The target is a nucleotidyltransferase: MPKDDLFYVGHMLDKAQETLSLVHEKTRQDYDRDTVLRLALTHLIQVIGEAARRVSPPFRERYPEIPWDAIAGMRNKIVHDYMDVDEDIVWDSVAHELPLLVEELKRIVPSENS

The starting binder is a nanobody, numbered sequentially along its chain: EVQLVESGGGLVQPGGSLTLSCAASGFTFRISDMAWYRQAPGKKRELVAYIDSGGSTDYMDSVKGRFTISRDNAKNSVYLQMNSLRAEDTAVYYCAKLPLINDDPETGYFIYWGQGTLVTVSS

Here is the predicted structure of the unmutated complex.
């Protein structure tokens, strides 16, 4: 059976929250100095984008406040444009935009305390 | 913390000129798309002018030819030069940081706003 849209949206939320946990109380300097953190954030952004790509068009139309196409396109912005990862785009997306996305996703998928 | 501080608003006569400035901090300015919005009393906030990270611009129809948006990445600043001002241009003008992951400034999602600067065009 195909997985429903809430499964993919829940996956987006889980990975977004994991990403925010990894950068909790970190600065841009901390990010620049930590190769493992840089690789983890790049991977998690790509996973979030892939999950968004799998959400159905009818579901996306119900929640137009989520920029589904822009989220799905994030991996192209950070991986394909420069042959290398664009560290400014990765960090600023996580630091300034991901928290806003998490708040919107929480309205769609009730969070469970783990 | 993302901060946008507008300045340069004031009272001006019809046909006059005014330059608005926006000082930005707390994010990587050079990669961000920026915009000016305005809100007149009792009206919805509307996009006035847009400038992408590469310097390409777009304007609402009613201000084309009169307003010019520009940016200075060295100073982390955005400007709006307003010429041939009309009474209908009276509004609070807001500097805005547009999201990195959203190419459509009309959706209004994930936008950071300044506090605004008042422009009054009146005899």

All structures are computed rather than measured, as is every verdict on whether a substitution strengthens, weakens or preserves binding.

The first candidate changes binder Ser32 to Tyr in CDR1 and scores below the starting design, which remains the template. Ser32 has no stable contact with the target, and the candidate cannot be placed reliably, so the contacts do not explain the loss.

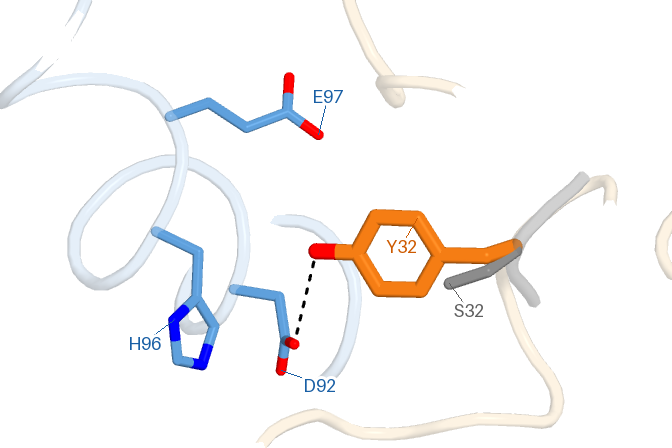
Ser32 to Tyr, with the old side chain in gray, the new one in orange, and target Asp92, His96 and Glu97 in blue. Only one of the repeated predictions is pictured each time, with dashes for its possible hydrogen bonds; the text goes by what most predictions agree on, which may be fewer bonds.

In CDR3, Phe110 to Lys is predicted to impair binding. The phenyl ring rests on target Pro67, Leu100 and Leu101, whereas the Lys variant has no well-defined binding mode. A charged amine probably suits this nonpolar patch poorly.

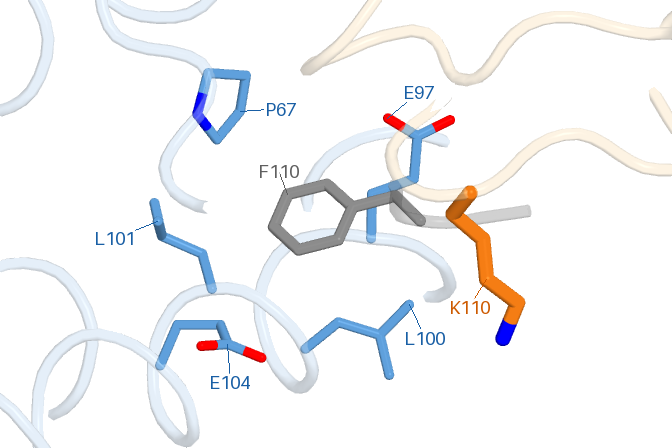
Phe110 to Lys, with target Pro67, Leu100 and Leu101.

Thr28 to Tyr in CDR1 underperforms in silico. Thr28 lies against target Asp88 and hydrogen-bonds to Asp92 through both backbone and side chain. With Tyr the complex is uncertain, perhaps because the large ring cannot reproduce this short-range polar fit.

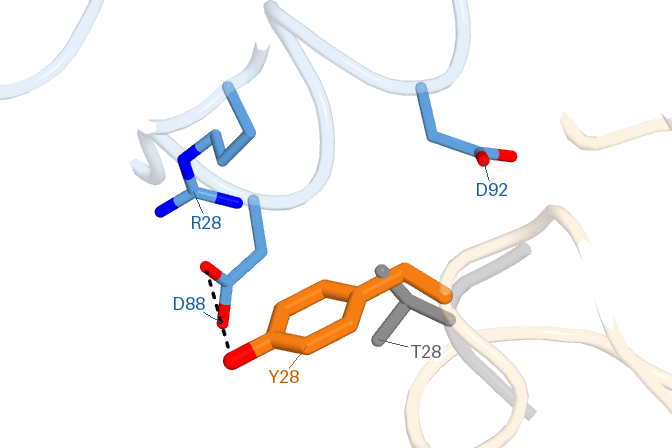
Thr28 to Tyr, with target Arg28, Asp88 and Asp92.

The CDR3 pair Asn102 to Arg and Phe110 to Leu scores above the template and replaces it. Position 102 only grazes target Pro67 and Ala70, before and after. Leu110 keeps the contact with target Leu100 but gives up Pro67 and Leu101, and binder Tyr112 no longer rests on target His96. These contacts do not explain the gain, and neither substitution can be credited alone.

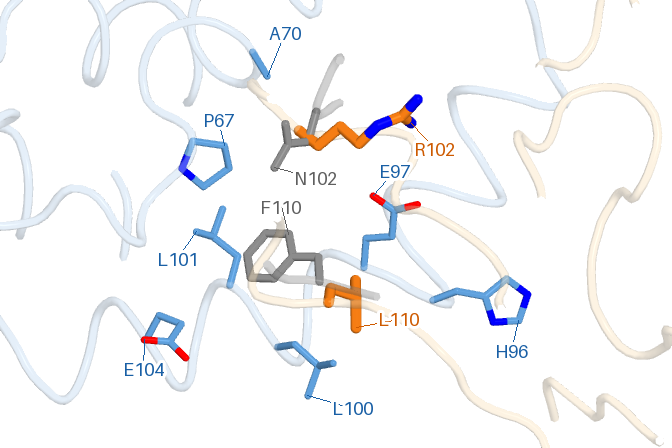
Asn102 to Arg and Phe110 to Leu, with target Pro67, Ala70, Leu100 and Leu101.

Combining Tyr109 to Lys with Leu110 to Tyr in CDR3 leaves predicted binding about the same, and the template is retained. Tyr109 covers target Pro67, Leu100, Leu101 and Glu104, while Lys109 merely brushes Glu65. Tyr110 meets target Leu100 and Glu104, and the backbone of binder Leu100 gains a hydrogen bond to target Lys77, which together may offset the loss.

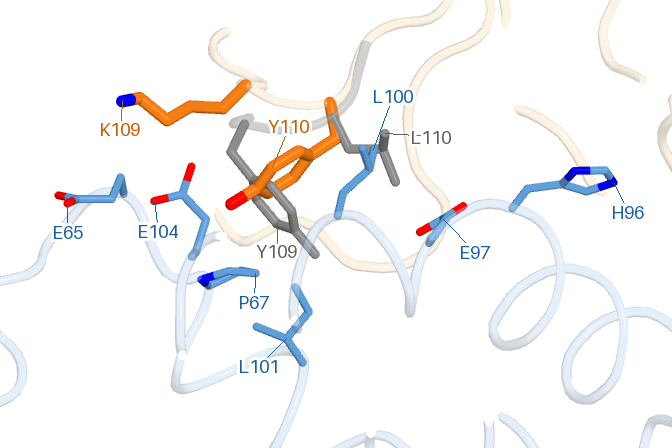
Tyr109 to Lys and Leu110 to Tyr, with target Glu65, Pro67, Leu100 and Glu104.

Asp103 to Met with Leu110 to Asn, both in CDR3, is computed to be strongly unfavorable. In the template, Asp103 sits against target Pro67 and Asp69 and, despite the nearby like charge, hydrogen-bonds to the backbone of Trp68 and Ala70. The candidate yields no dependable complex. Met lacks the carboxylate for those bonds and Asn is a polar partner for target Leu100, so either could be responsible.

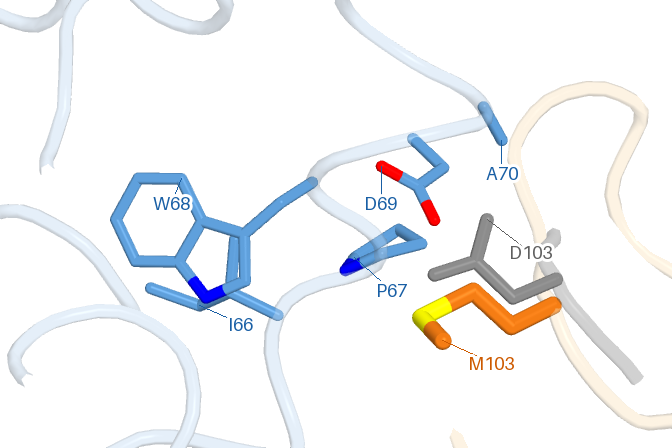
Asp103 to Met, with target Pro67, Trp68, Asp69 and Ala70.

Predicted binding is much weaker after changing binder Leu100 to His in CDR3. The leucine lies along target Asp92 and Glu97, with its backbone hydrogen-bonded to Glu97. The His variant cannot be positioned with confidence, suggesting that a flat, polar ring fits this site less well than a branched aliphatic chain.

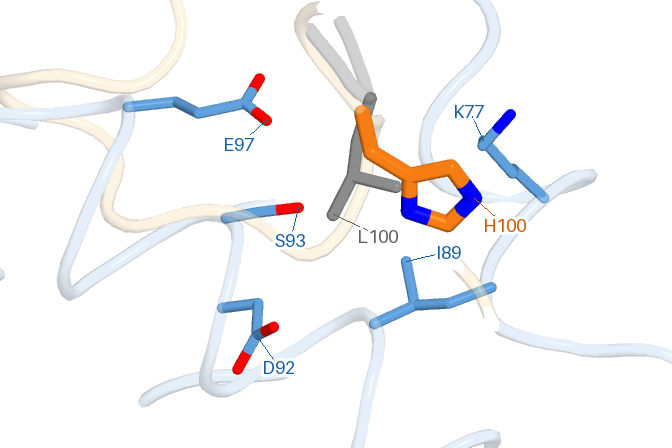
Binder Leu100 to His, overlaid on the template's pose, with target Lys77, Asp92 and Glu97.

The candidate carrying Asp103 to Asn and Leu110 to Val scores below the template. Asn103 keeps target Pro67 and the bond to the Ala70 backbone but loses Asp69 and the bond to Trp68. The shorter Val110 makes no lasting contact. Binder Tyr109 also leaves target Glu104, although binder Leu100 gains a backbone bond to target Lys77. Reduced contact at either substituted position may account for the decline.

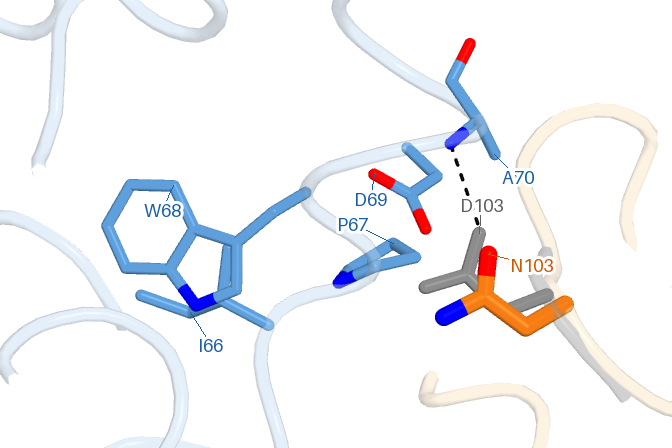
Asp103 to Asn, with target Pro67, Trp68, Asp69 and Ala70.

Pro99 to Arg in CDR3 is predicted to impair binding severely. Pro99 has only marginal contact with target Glu97, yet the Arg variant finds no reliable placement. The rigid proline may matter mainly for shaping the loop.

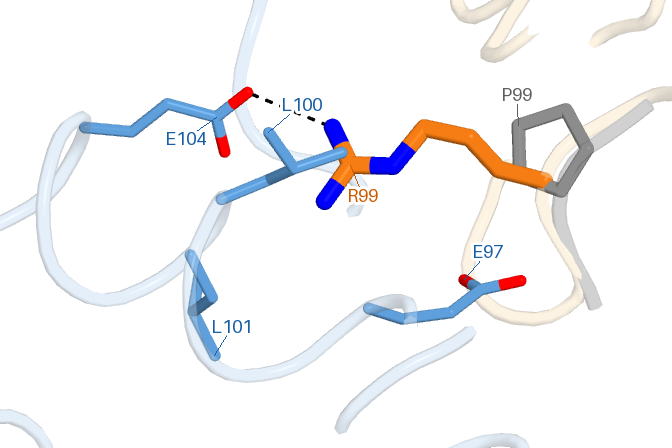
Pro99 to Arg, with target Glu97, Leu100, Leu101 and Glu104.

Arg30 to His in CDR1 scores about level with the template and is not carried forward. A salt bridge to target Asp88 gives way to a glancing contact, which suggests that this ion pair contributes little on balance.

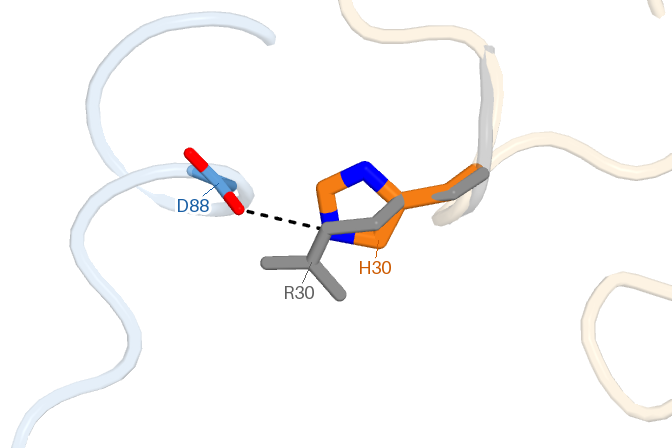
Arg30 to His, with target Asp88.

Together, Pro99 to Ala and Tyr109 to Leu underperform by a wide margin in silico. No trustworthy binding mode emerges. Ala may loosen the loop near target Glu97, and Leu may cover less of target Pro67, Leu100, Leu101 and Glu104 than the ring does, but the effects cannot be separated.

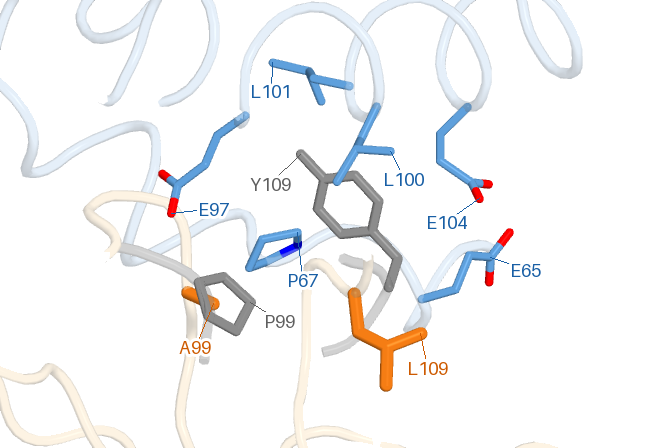
Pro99 to Ala and Tyr109 to Leu, with target Pro67, Glu97, Leu100 and Glu104.

Arg102 to Leu is computed to be unfavorable. Where Arg only skims target Pro67 and Ala70, Leu settles against Ala70, Ile71, Met74, Glu97 and Leu101 and bonds to Glu97 through its backbone. Binder Leu100 and Ile101 gain contact with target Ile89 and Lys77, respectively. However, target Glu97 loses its salt bridge with binder Lys97 and its packing with binder Leu100, and binder Thr28 leaves target Asp88. Burying the new leucine appears to rearrange the loop at a net cost.

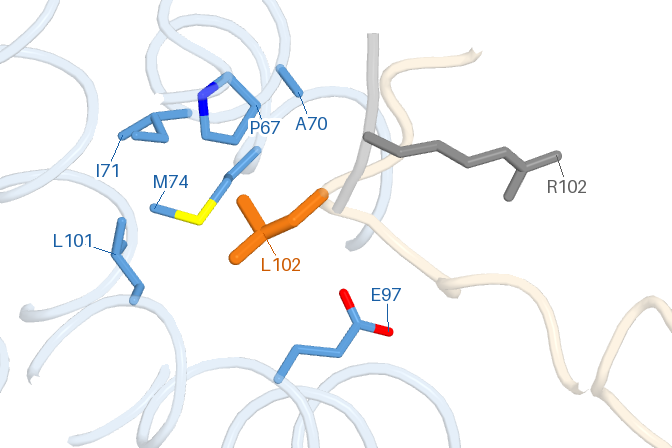
Arg102 to Leu, with target Ala70, Ile71, Met74 and Glu97.

Asp103 to Val scores far below the template. The modelled complex becomes uncertain, and Val cannot form the side-chain hydrogen bonds to the backbone of target Trp68 and Ala70. Those bonds probably outweigh any repulsion from target Asp69.

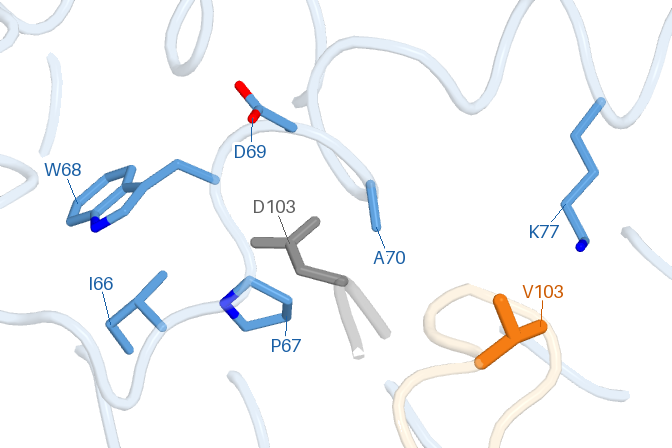
Asp103 to Val, overlaid on the template's pose, with target Trp68, Asp69 and Ala70.

In CDR1, Ile31 to Pro makes predicted binding much weaker. Ile31 nestles against target Asp88, Ile89 and Asp92, while the Pro variant has no settled orientation on the target. Proline may both reduce this packing and distort the backbone.

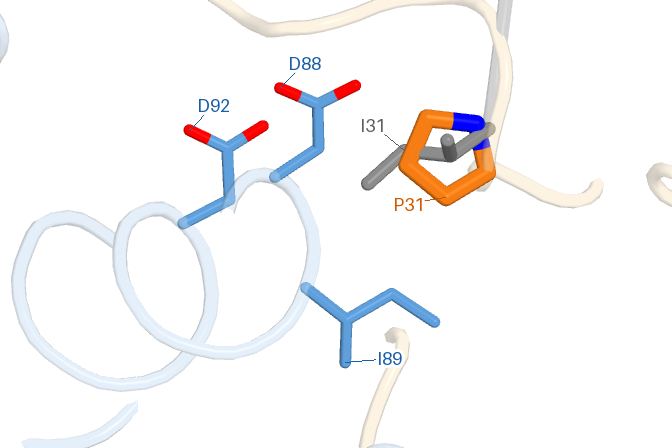
Ile31 to Pro, with target Asp88, Ile89 and Asp92.

The CDR3 pair Ile101 to Trp and Tyr109 to Phe is computed to be roughly neutral, so the template stands. Ile101 contacts target Ala70, Ile71, Met74 and Glu97. Trp gives up Ala70, adds target Ser93, Leu98 and Leu101, hydrogen-bonds to Ser93 and retains the backbone bond to Glu97. Phe109 keeps the contacts of Tyr, suggesting that the hydroxyl is dispensable.

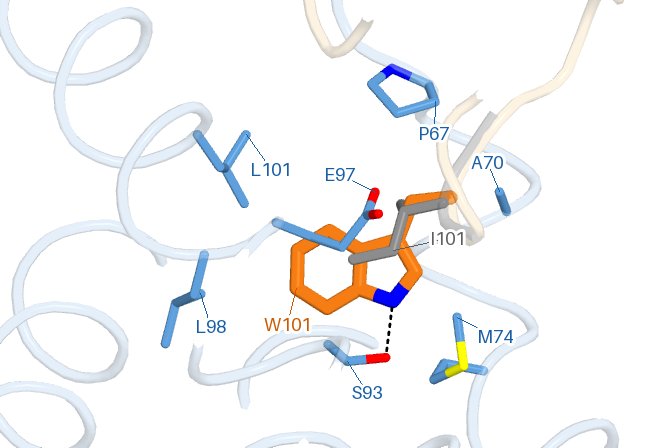
Ile101 to Trp, with target Met74, Ser93, Glu97 and Leu98.

Ser32 to Tyr, now alongside Arg102 and Leu110, outperforms the template in silico and is adopted. Unlike the unengaged Ser, Tyr32 leans on target Asp92 and hydrogen-bonds to it. Binder Arg30 gains a salt bridge to target Asp86, and binder Leu100 gains packing with target Ile89 and a backbone bond to Lys77. Hydrogen bonds from binder Gly26 to target His96 and from binder Thr28 to target Asp92 are lost. Because the same substitution is unfavorable in the starting design, its value appears to depend on CDR3.

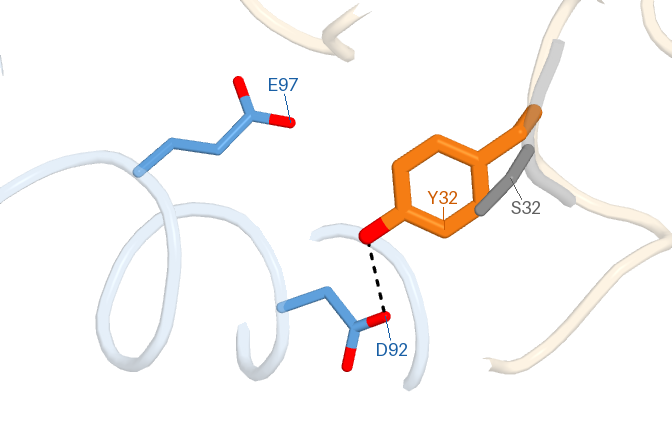
Ser32 to Tyr, with target Asp92 and Glu97.

Ile31 to Asp is predicted to impair binding sharply. Ile31 still rests on target Asp88, Ile89 and Asp92, and the variant cannot be reliably placed. A carboxylate here probably sacrifices nonpolar packing and repels the target's aspartates.

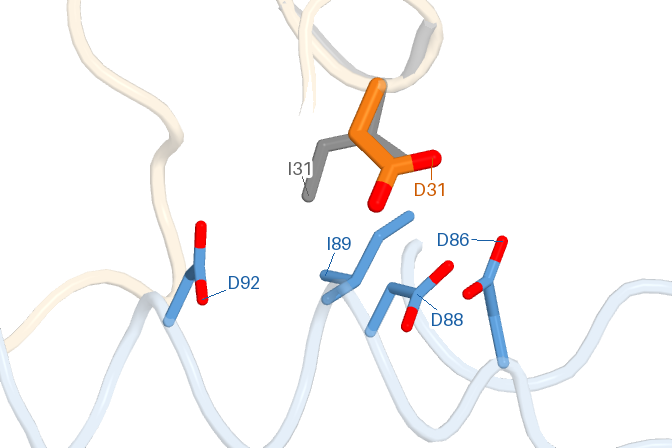
Ile31 to Asp, overlaid on the template's pose, with target Asp88, Ile89 and Asp92.

With Arg102 to Tyr, predicted binding is much stronger, and this candidate becomes the template. Arg102 lies near the like-charged target Lys77 in the preceding template, whereas Tyr lightly touches Pro67 and Ala70. Binder Leu100 gains packing with target Lys77 and Ser93, and binder Ile101 with target Ala70. Relief of repulsion may contribute, but uncharged Leu is unfavorable in an earlier template, so the ring may also help seat its neighbors.

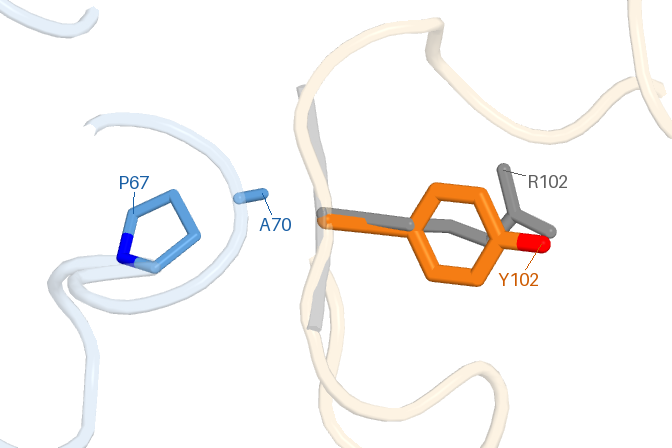
Arg102 to Tyr, with target Pro67 and Ala70.

Tyr102 to Thr combined with Leu110 to Phe scores far below the template. Thr102 keeps the faint contact with target Pro67 and Ala70. Phe110 stays on target Leu100 and exchanges Glu97 for Pro67 and Glu104, while binder Leu100 loses its packing with target Lys77. These modest shifts explain neither the size of the drop nor which substitution causes it.

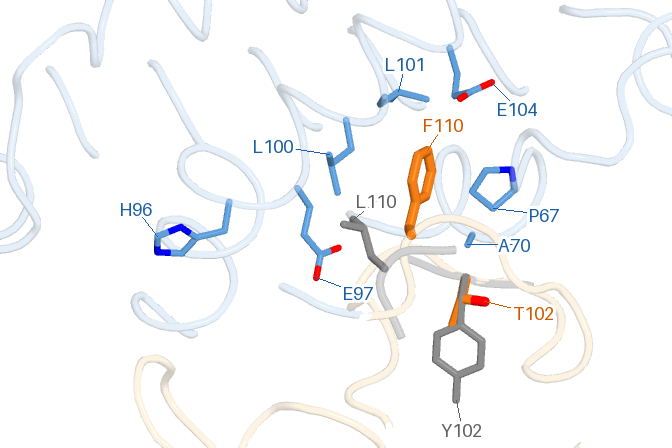
Tyr102 to Thr and Leu110 to Phe, with target Pro67, Ala70, Glu97 and Leu100.

The best design overall carries Ser32 to Tyr, Asn102 to Tyr and Phe110 to Leu, has a confidently modelled interface, and scores far above the start: EVQLVESGGGLVQPGGSLTLSCAASGFTFRIYDMAWYRQAPGKKRELVAYIDSGGSTDYMDSVKGRFTISRDNAKNSVYLQMNSLRAEDTAVYYCAKLPLIYDDPETGYLIYWGQGTLVTVSS

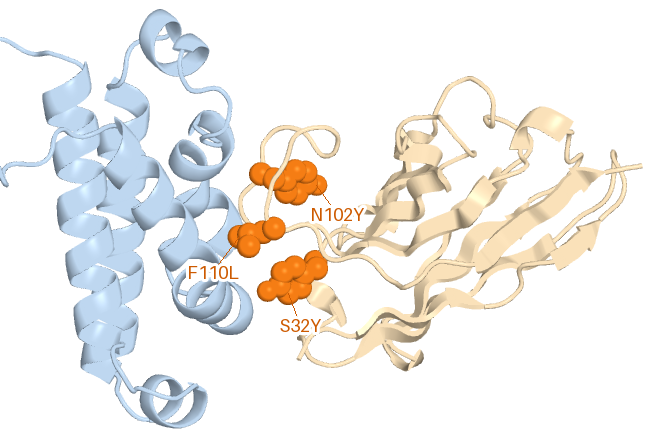
The final complex, with the target in pale blue, the binder in pale orange and side chains that differ from the start as orange spheres.

Against this target, the predictions favor an interface carried by CDR1 and CDR3. In CDR1, they favor aliphatic Ile31 against target Asp88, Ile89 and Asp92 and, given a suitable CDR3, Tyr32 bonded to target Asp92. Binder Arg30 pairs with target Asp86 and Asp88, although His is tolerated in an earlier template.

In CDR3, they favor Leu100 between target Lys77, Ile89 and Glu97, a hydrophobic residue at 101 against target Ile71 and Met74, and Asp103 bonded to the target backbone from Trp68 to Ala70. Binder position 102 does best with Tyr, despite little direct contact. An aromatic residue at 109 and Leu at 110 cover target Leu100, with Lys109 plus Tyr110 a comparable pairing where tested.

The predictions disfavor replacing binder Pro99, or introducing Tyr at 28, Pro or Asp at 31, His at 100, Leu at 102, a nonpolar residue at 103 or Lys at 110. Additional contacts alone do not reliably improve predicted binding, and a substitution rejected in one template can merit retesting in another.